Reading a minibinder interface on a Bacteroidales SPOR domain protein

The target is a SPOR domain-containing protein from Bacteroidales. Its site combines strands, loops and a helix, offering aromatic and aliphatic surfaces alongside acidic side chains. A 92-residue helical minibinder meets it with its third and fourth helices.

Target sequence: MKRIILFMVLAAFLGTSCKYFKKDKKVDPVALQKAKEDSIAKAKAFEEEQKRIAEEQARQEEIRKQQEFESTYRFHVIIGSFKVPSNATVWEEEVHKMGFNKTKILDSPNGFKLVSIGQYDTYSKAFNEIERINYERLDEPMEMWVYENK

Starting binder: DDDARRRYIRRIIRRAWRRYFRAFAELLGDDYDRLFAYFRFDDEVFDALDRFLDRNGDFYGVDPEQFERFLIHYAARLFLRLFRRYLRDHDQ

Backbone model:
């Protein structure tokens, strides 16, 4: 059995490794600095890309939530319809003075601007809101109607 | 054509009456039957629908079926509003 040769080889290898390990600490300072700068630049680029992906995902989720909301609450109480967009905007301002705060302007398929004062998930809720608003207006009810925005 | 428009409004009134007659009768009882048969609130409902169509009729072309569904419900509630107004004006 050549165990002495094996130990001498291992000892030489271990001793050489320690010695060469200390000499390997004489790394070129310019090469080391470049490697650090490249690593930092890579990490920064990766972080920026991850941020961009997260921002895009957040934007797509917000769009999805808004679309789901508009699809669910698709029945609108309409208080005016106009061919001229500025007339809808003027009317929306008057409607705010009446105390309706959750207004929006819808586009109809035939090019009308519709002033909505509320949106609901059922026809009955939208219609009942018209009846609630007009309950005490026995002489001059406000002219409103229900529009399903599909 | 004025005659076609008048026939249309009368059909809406009849459909409103047929669909919601029980609700009218239950809410108003004998007062509703006497007012409807005697005072002919049909003329006031007709005039209100005619004015509504004049102001909002351009929107009919967006969705005629959707707009007609609303007119039937509106006419039904208009009868009830007219009875409430009558009762207010004759209540001491």

All structures and outcomes here are computed predictions about the interface, not measurements. Each variant is compared with the parent, the best design so far. Edited residues always belong to the binder, and the residues they touch belong to the target.

1. Problem: Is the binder predicted to bind better with Gln66 to Ser and Arg81 to Val? Gln66 lies against target Glu148 and hydrogen-bonds to its backbone, while Arg81 rests on Leu138 and Pro141. Solution: No, far worse. No reliable pose emerges. Both replacements are shorter and may fail to reach their partners.

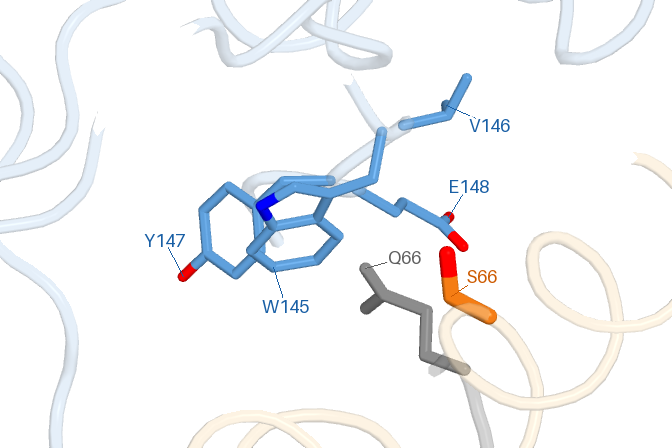
Binder Gln66 to Ser near target Tyr147 and Glu148, with the old side chain gray, the new one orange and target residues blue. These views use one predicted model apiece and draw its polar contacts as dashes; the text follows the consensus of the predictions, so the two can differ.

2. Problem: Does a variant with Gln66 to Tyr and Arg85 to Val bind more tightly in the model? Gln66 meets target Glu148, and Arg85 touches Leu138 and Asp139. Solution: No; predicted binding is far weaker. The placement is uncertain, but a rigid ring may fit poorly at 66, and valine removes a positive charge beside an acidic loop.

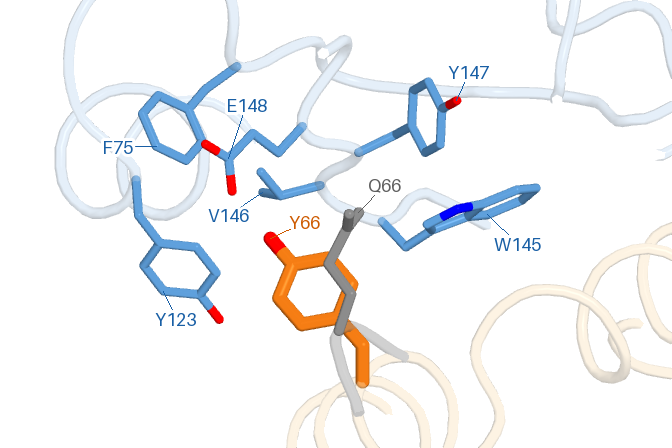
Binder Gln66 to Tyr near target Phe75, Tyr123 and Glu148.

3. Problem: True or false: Gln66 to Met and Arg69 to Leu would boost predicted affinity. Gln66 bonds to the backbone of target Glu148, and Arg69 leans on Tyr123. Solution: True, predicted affinity rises sharply. Met66 trades the hydrogen bond for contact with Phe75 and Tyr123, Leu69 stays on Tyr123, and binder Phe59 gains target Asn110. Flexible methionine and nonpolar leucine probably suit this aromatic patch, though their shares cannot be separated. This variant becomes the parent.

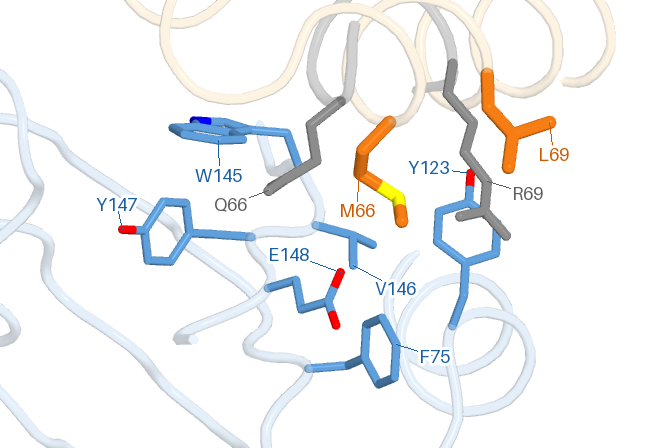
Binder Gln66 to Met and Arg69 to Leu near target Phe75, Tyr123 and Glu148.

4. Problem: Would a variant with Arg77 to Tyr and Arg81 to Ile be expected to beat the parent? Arg77 touches target Phe127 and Glu131, and Arg81 covers Leu138 and Pro141. Solution: Probably not; it falls far short, with no trustworthy pose. Losing positive charge opposite an acidic surface may outweigh any added hydrophobic character.

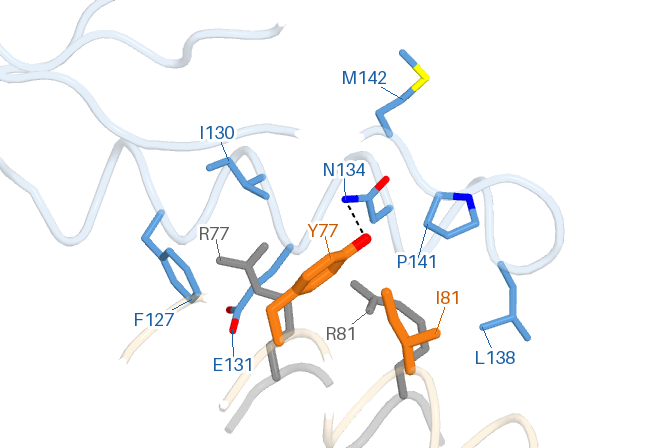
Binder Arg77 to Tyr and Arg81 to Ile near target Phe127, Glu131, Leu138 and Pro141.

5. Problem: How do Asp33 to Glu and Phe59 to Pro affect predicted recognition? Asp33, in helix 2, has no lasting target contact, while Phe59 nestles among Ser81, Asn110, Phe112, Leu114 and Trp145. Solution: Predicted recognition suffers badly. The binder shifts, neither new residue holds a contact, and binder Leu69 leaves target Tyr123. Proline is the likelier cause, since it removes a well-surrounded ring and tends to disrupt helices.

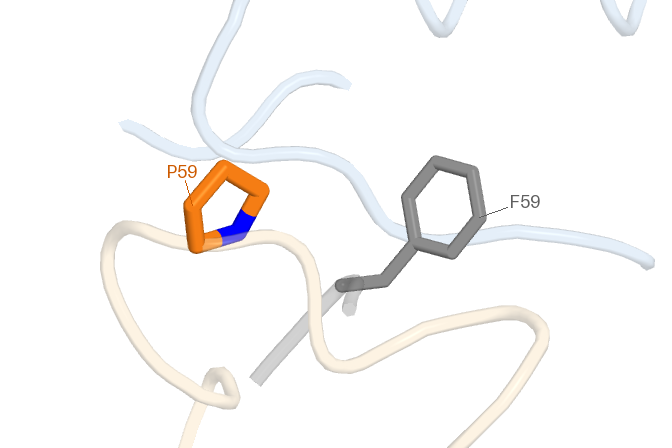
Binder Phe59 to Pro, with the parent overlaid on the variant's pose.

6. Problem: Does the modelled binder do better with Phe59 to Tyr and Arg81 to Leu? Phe59 occupies the hollow by target Leu114 and Trp145, and Arg81 lies on Leu138 and Pro141. Solution: No, much worse. The model finds no convincing arrangement. The added hydroxyl may crowd the hollow, and leucine lacks arginine's reach and charge.

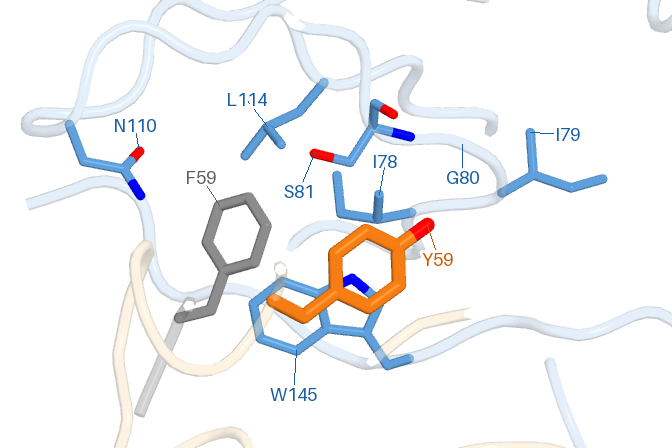
Binder Phe59 to Tyr near target Ser81, Leu114 and Trp145.

7. Problem: Is tighter binding predicted with Phe59 to Tyr and Arg77 to Lys? Phe59 touches target Phe112 and Leu114, among others, and Arg77 meets Phe127 and Glu131. Solution: No; predicted binding is much weaker. Tyr59 hydrogen-bonds to the Gly80 backbone and reaches Ile78, but gives up Asn110, Phe112 and Leu114. Lys77 forms a salt bridge with Glu131, while binder Arg84 loses its bond to target Tyr135. The new polar links apparently cannot repay the lost contacts.

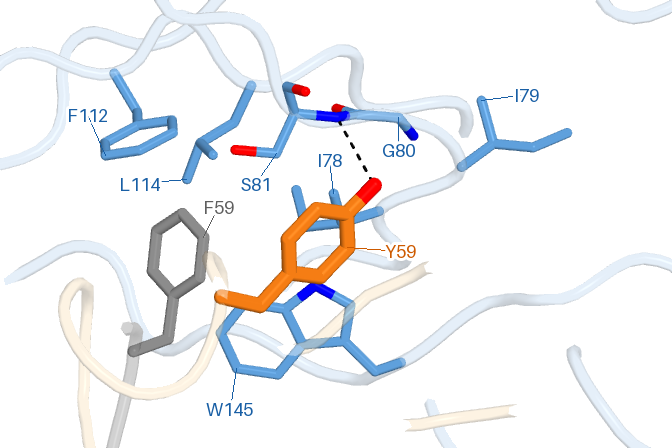
Binder Phe59 to Tyr near target Ile78, Gly80, Phe112 and Trp145.

8. Problem: True or false: Arg81 to Glu and Arg85 to Tyr would raise computed affinity. Both arginines rest on target Leu138, and Arg81 also touches Pro141. Solution: False; computed affinity drops steeply. The binder adopts a different pose in which neither new residue keeps a contact. Glutamate may be repelled by the loop carrying target Asp139.

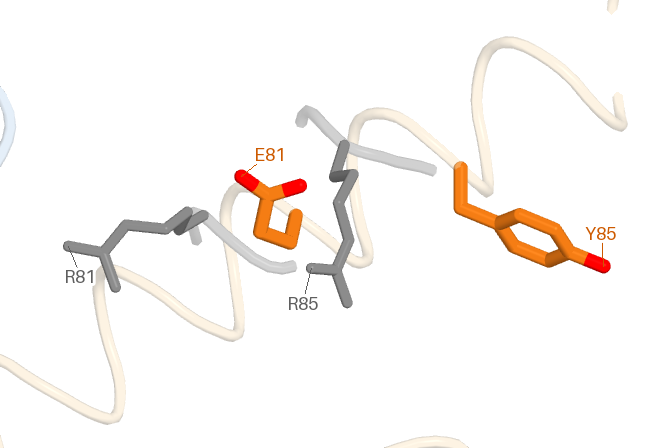
Binder Arg81 to Glu and Arg85 to Tyr, with the parent overlaid on the variant's pose.

9. Problem: If built, would a variant with Leu69 to Tyr and Arg84 to Phe be expected to outdo the parent? Leu69 sits on target Tyr123, while Arg84 touches Tyr135 and Leu138 and bonds to the Tyr135 backbone. Solution: Probably not; it trails by a wide margin. No dependable pose is available to explain this, though phenylalanine cannot supply arginine's hydrogen bond.

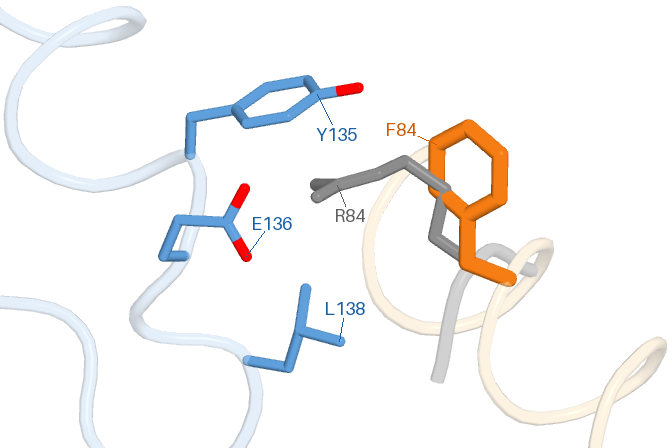
Binder Arg84 to Phe near target Tyr135, Glu136 and Leu138, with the variant overlaid on the parent's pose.

10. Problem: What do Phe59 to Pro and Arg77 to Ser do to modelled recognition? Phe59 fills the hollow beside target Trp145, and Arg77 spans Phe127 and Glu131. Solution: Modelled recognition suffers. In a shifted pose, Pro59 touches Trp145 and Tyr147 and makes a backbone hydrogen bond to Ser108, while Ser77 keeps only Phe127. Binder Asn56 finds new bonds to target Ser81 and Asn110, which may soften the loss without replacing the ring.

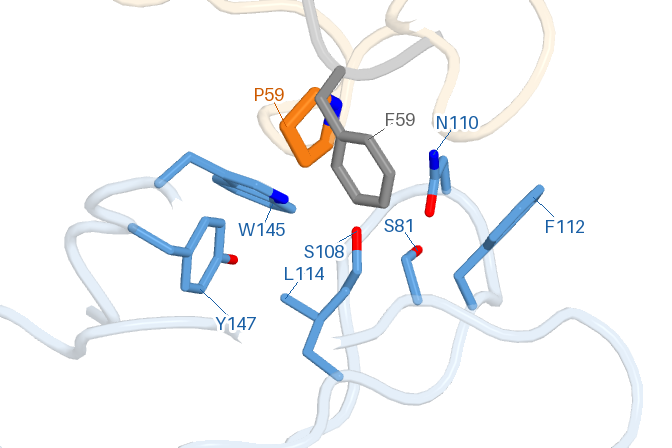
Binder Phe59 to Pro near target Ser108, Trp145 and Tyr147.

11. Problem: Is binding predicted to improve with Phe52 to Tyr and Arg88 to Gln? Phe52 lies against target Glu143 and Trp145, while Arg88 touches Leu138 and forms a salt bridge with Asp139. Solution: No, it is far worse, and the pose is unresolved. Neutral glutamine cannot keep the salt bridge, although the new hydroxyl at 52 may also matter.

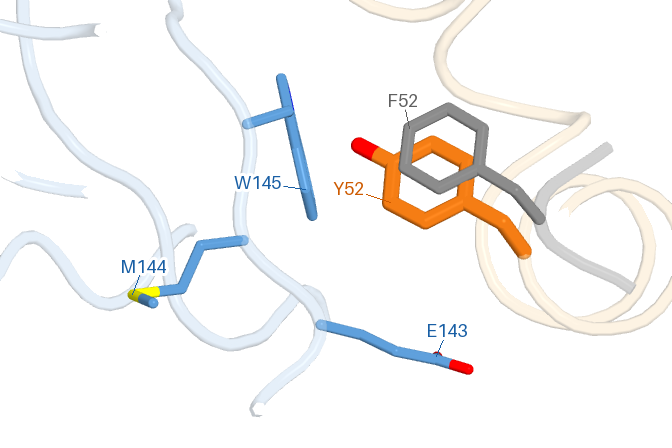
Binder Phe52 to Tyr near target Glu143, Met144 and Trp145.

12. Problem: Does the model show tighter binding with Arg55 to His and Arg84 to Val? Arg55 pairs with target Glu143, and Arg84 bonds to the Tyr135 backbone. Solution: No; modelled binding is far weaker, with no credible placement. Short, mostly neutral histidine and nonpolar valine are probably poor substitutes in these polar links.

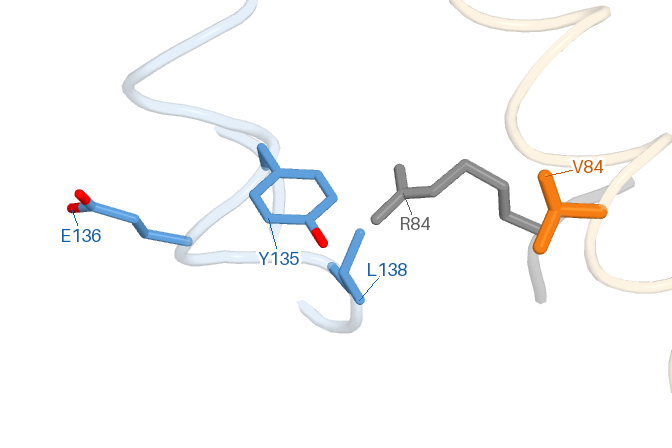
Binder Arg84 to Val near target Tyr135, Glu136 and Leu138.

13. Problem: True or false: His73 to Asn and Arg81 to Lys would increase expected affinity. His73 touches target Tyr123 and Phe127 and hydrogen-bonds to the tyrosine, while Arg81 covers Leu138 and Pro141. Solution: False; expected affinity falls sharply, and no pose is convincing. Keeping the charge at 81 is not enough in this pairing. Either arginine's broad tip or histidine's ring may be missed.

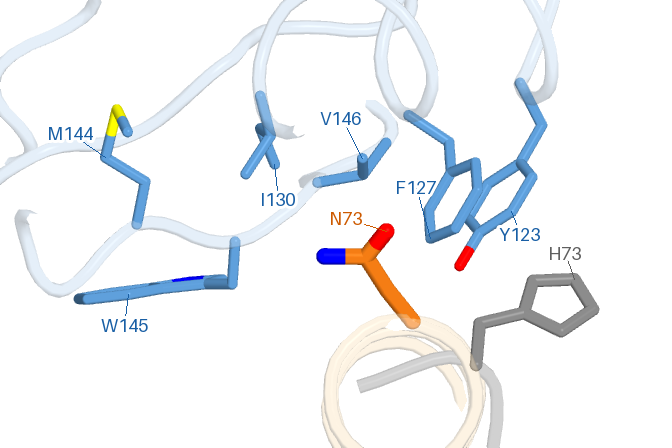
Binder His73 to Asn near target Tyr123 and Phe127.

14. Problem: Would a variant with Asp58 to Asn and Phe59 to Val be predicted to beat the parent? Both original residues touch target Phe112, and Phe59 extends to Leu114 and Trp145. Solution: Probably not; it lags far behind. Neither replacement keeps a contact, and the binder slides, bringing its Met66 onto target Leu114 and Trp145. Valine seems too small to hold the original position.

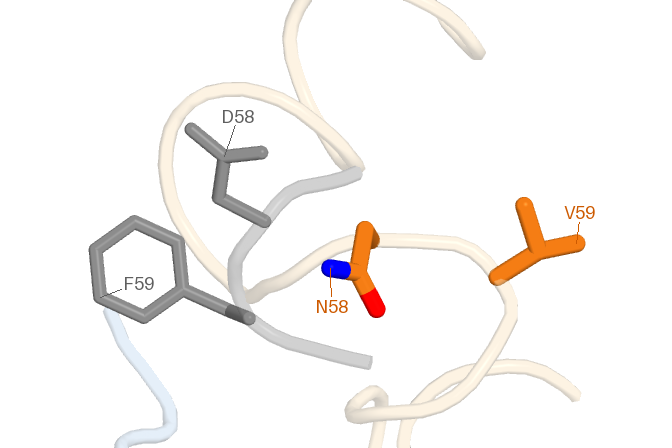
Binder Asp58 to Asn and Phe59 to Val, with the parent overlaid on the variant's pose.

15. Problem: How does computed recognition respond to Asp58 to Leu and Phe70 to Ser? Asp58 touches target Phe112, and Phe70 lies among Phe127, Trp145 and Val146. Solution: Computed recognition suffers greatly. Leu58 stays on Phe112, while Ser70 keeps Trp145 and bonds to the Val146 backbone but loses Phe127. Binder Asp63 also loses its salt bridge to target Lys150. Serine may leave too much space unfilled, though leucine could share the blame.

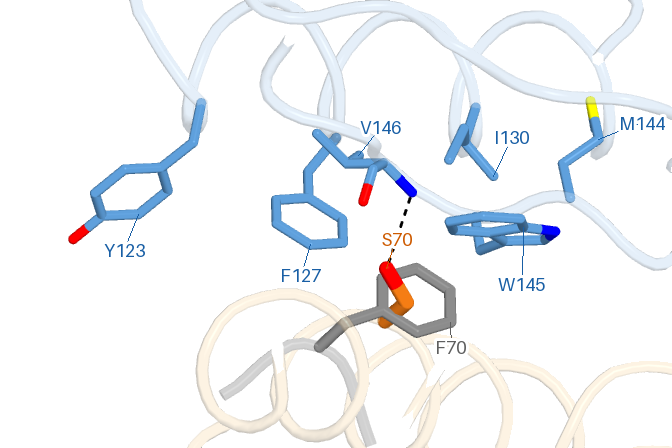
Binder Phe70 to Ser near target Phe127, Trp145 and Val146.

16. Problem: Is the binder expected to bind better with Phe52 to Tyr and Arg55 to Lys? Phe52 touches target Glu143 and Trp145, and Arg55 forms a salt bridge with Glu143. Solution: No, far worse. With no firm pose, the cause is unclear. Tyr52 also appears in variant 11, which hints that its hydroxyl is unwelcome.

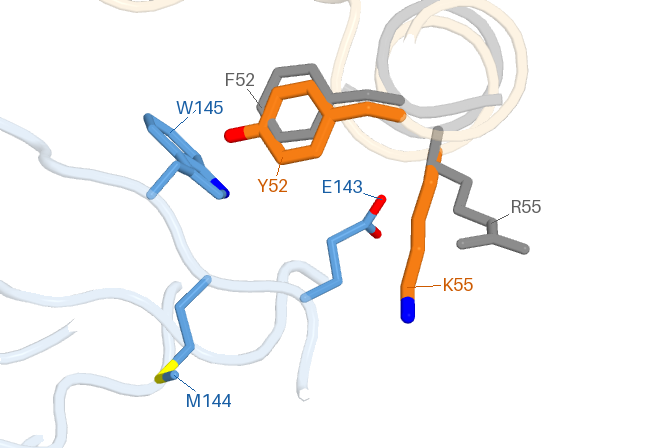
Binder Phe52 to Tyr and Arg55 to Lys near target Glu143 and Trp145, with the variant overlaid on the parent's pose.

17. Problem: Is tighter binding computed with Val62 to Leu and Phe70 to Asn? Val62 rests on target Pro109 and Asn110, and Phe70 on Phe127, Trp145 and Val146. Solution: Yes, it is predicted to bind more tightly. Both replacements keep those partners, and Asn70 adds a hydrogen bond to the Val146 backbone. Binder Phe59 gains target Ser108 and Tyr147, although binder His73 leaves target Tyr123. Asparagine may work because it bonds to the strand while, unlike serine, still reaching Phe127, but the larger Leu62 may contribute too. These edits are kept.

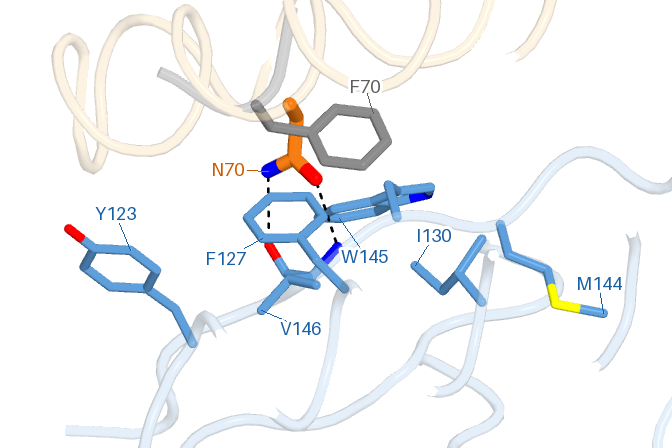
Binder Phe70 to Asn near target Phe127, Trp145 and Val146.

The best design overall is variant 17, carrying Val62 to Leu, Gln66 to Met, Arg69 to Leu and Phe70 to Asn. It is predicted to bind far better than the start, with a confidently modelled interface.

Final binder: DDDARRRYIRRIIRRAWRRYFRAFAELLGDDYDRLFAYFRFDDEVFDALDRFLDRNGDFYGLDPEMFELNLIHYAARLFLRLFRRYLRDHDQ

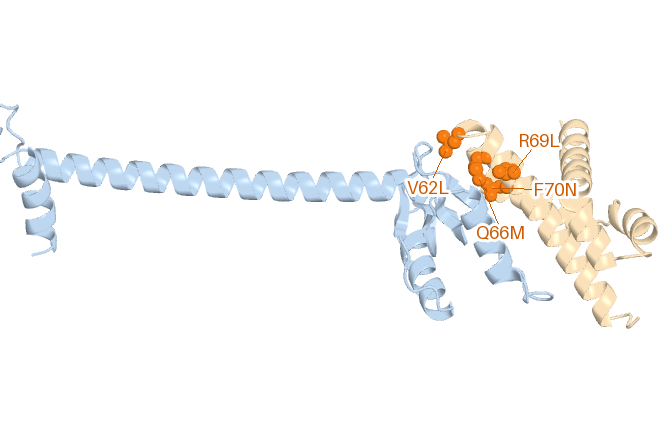
The final complex, with the target pale blue, the binder pale orange and the side chains that differ from the start as orange spheres.

Because edits come in pairs, the preferences at single positions are inferences. On binder helix 3, the predictions favor phenylalanine at 59, in the hollow lined by target Phe112, Leu114 and Trp145, and at 52, beside Trp145. Arg55 pairs with target Glu143, and leucine at 62 suits Pro109 and Asn110. On helix 4, they favor methionine at 66 and leucine at 69 against target Tyr123 and Phe127, with asparagine at 70 to combine packing with a backbone hydrogen bond, and His73 retained on Phe127.

Farther along, the predictions favor arginines at binder positions 77, 81, 84, 85 and 88. Their long side chains cover target Ile130, Tyr135, Leu138 and Pro141, while some also bond to the backbone or pair with Glu136 and Asp139. The changes to avoid are stripping out those arginines, shrinking Phe59, adding a hydroxyl to either helix 3 phenylalanine, and accepting a new polar bond at the cost of the packing around it.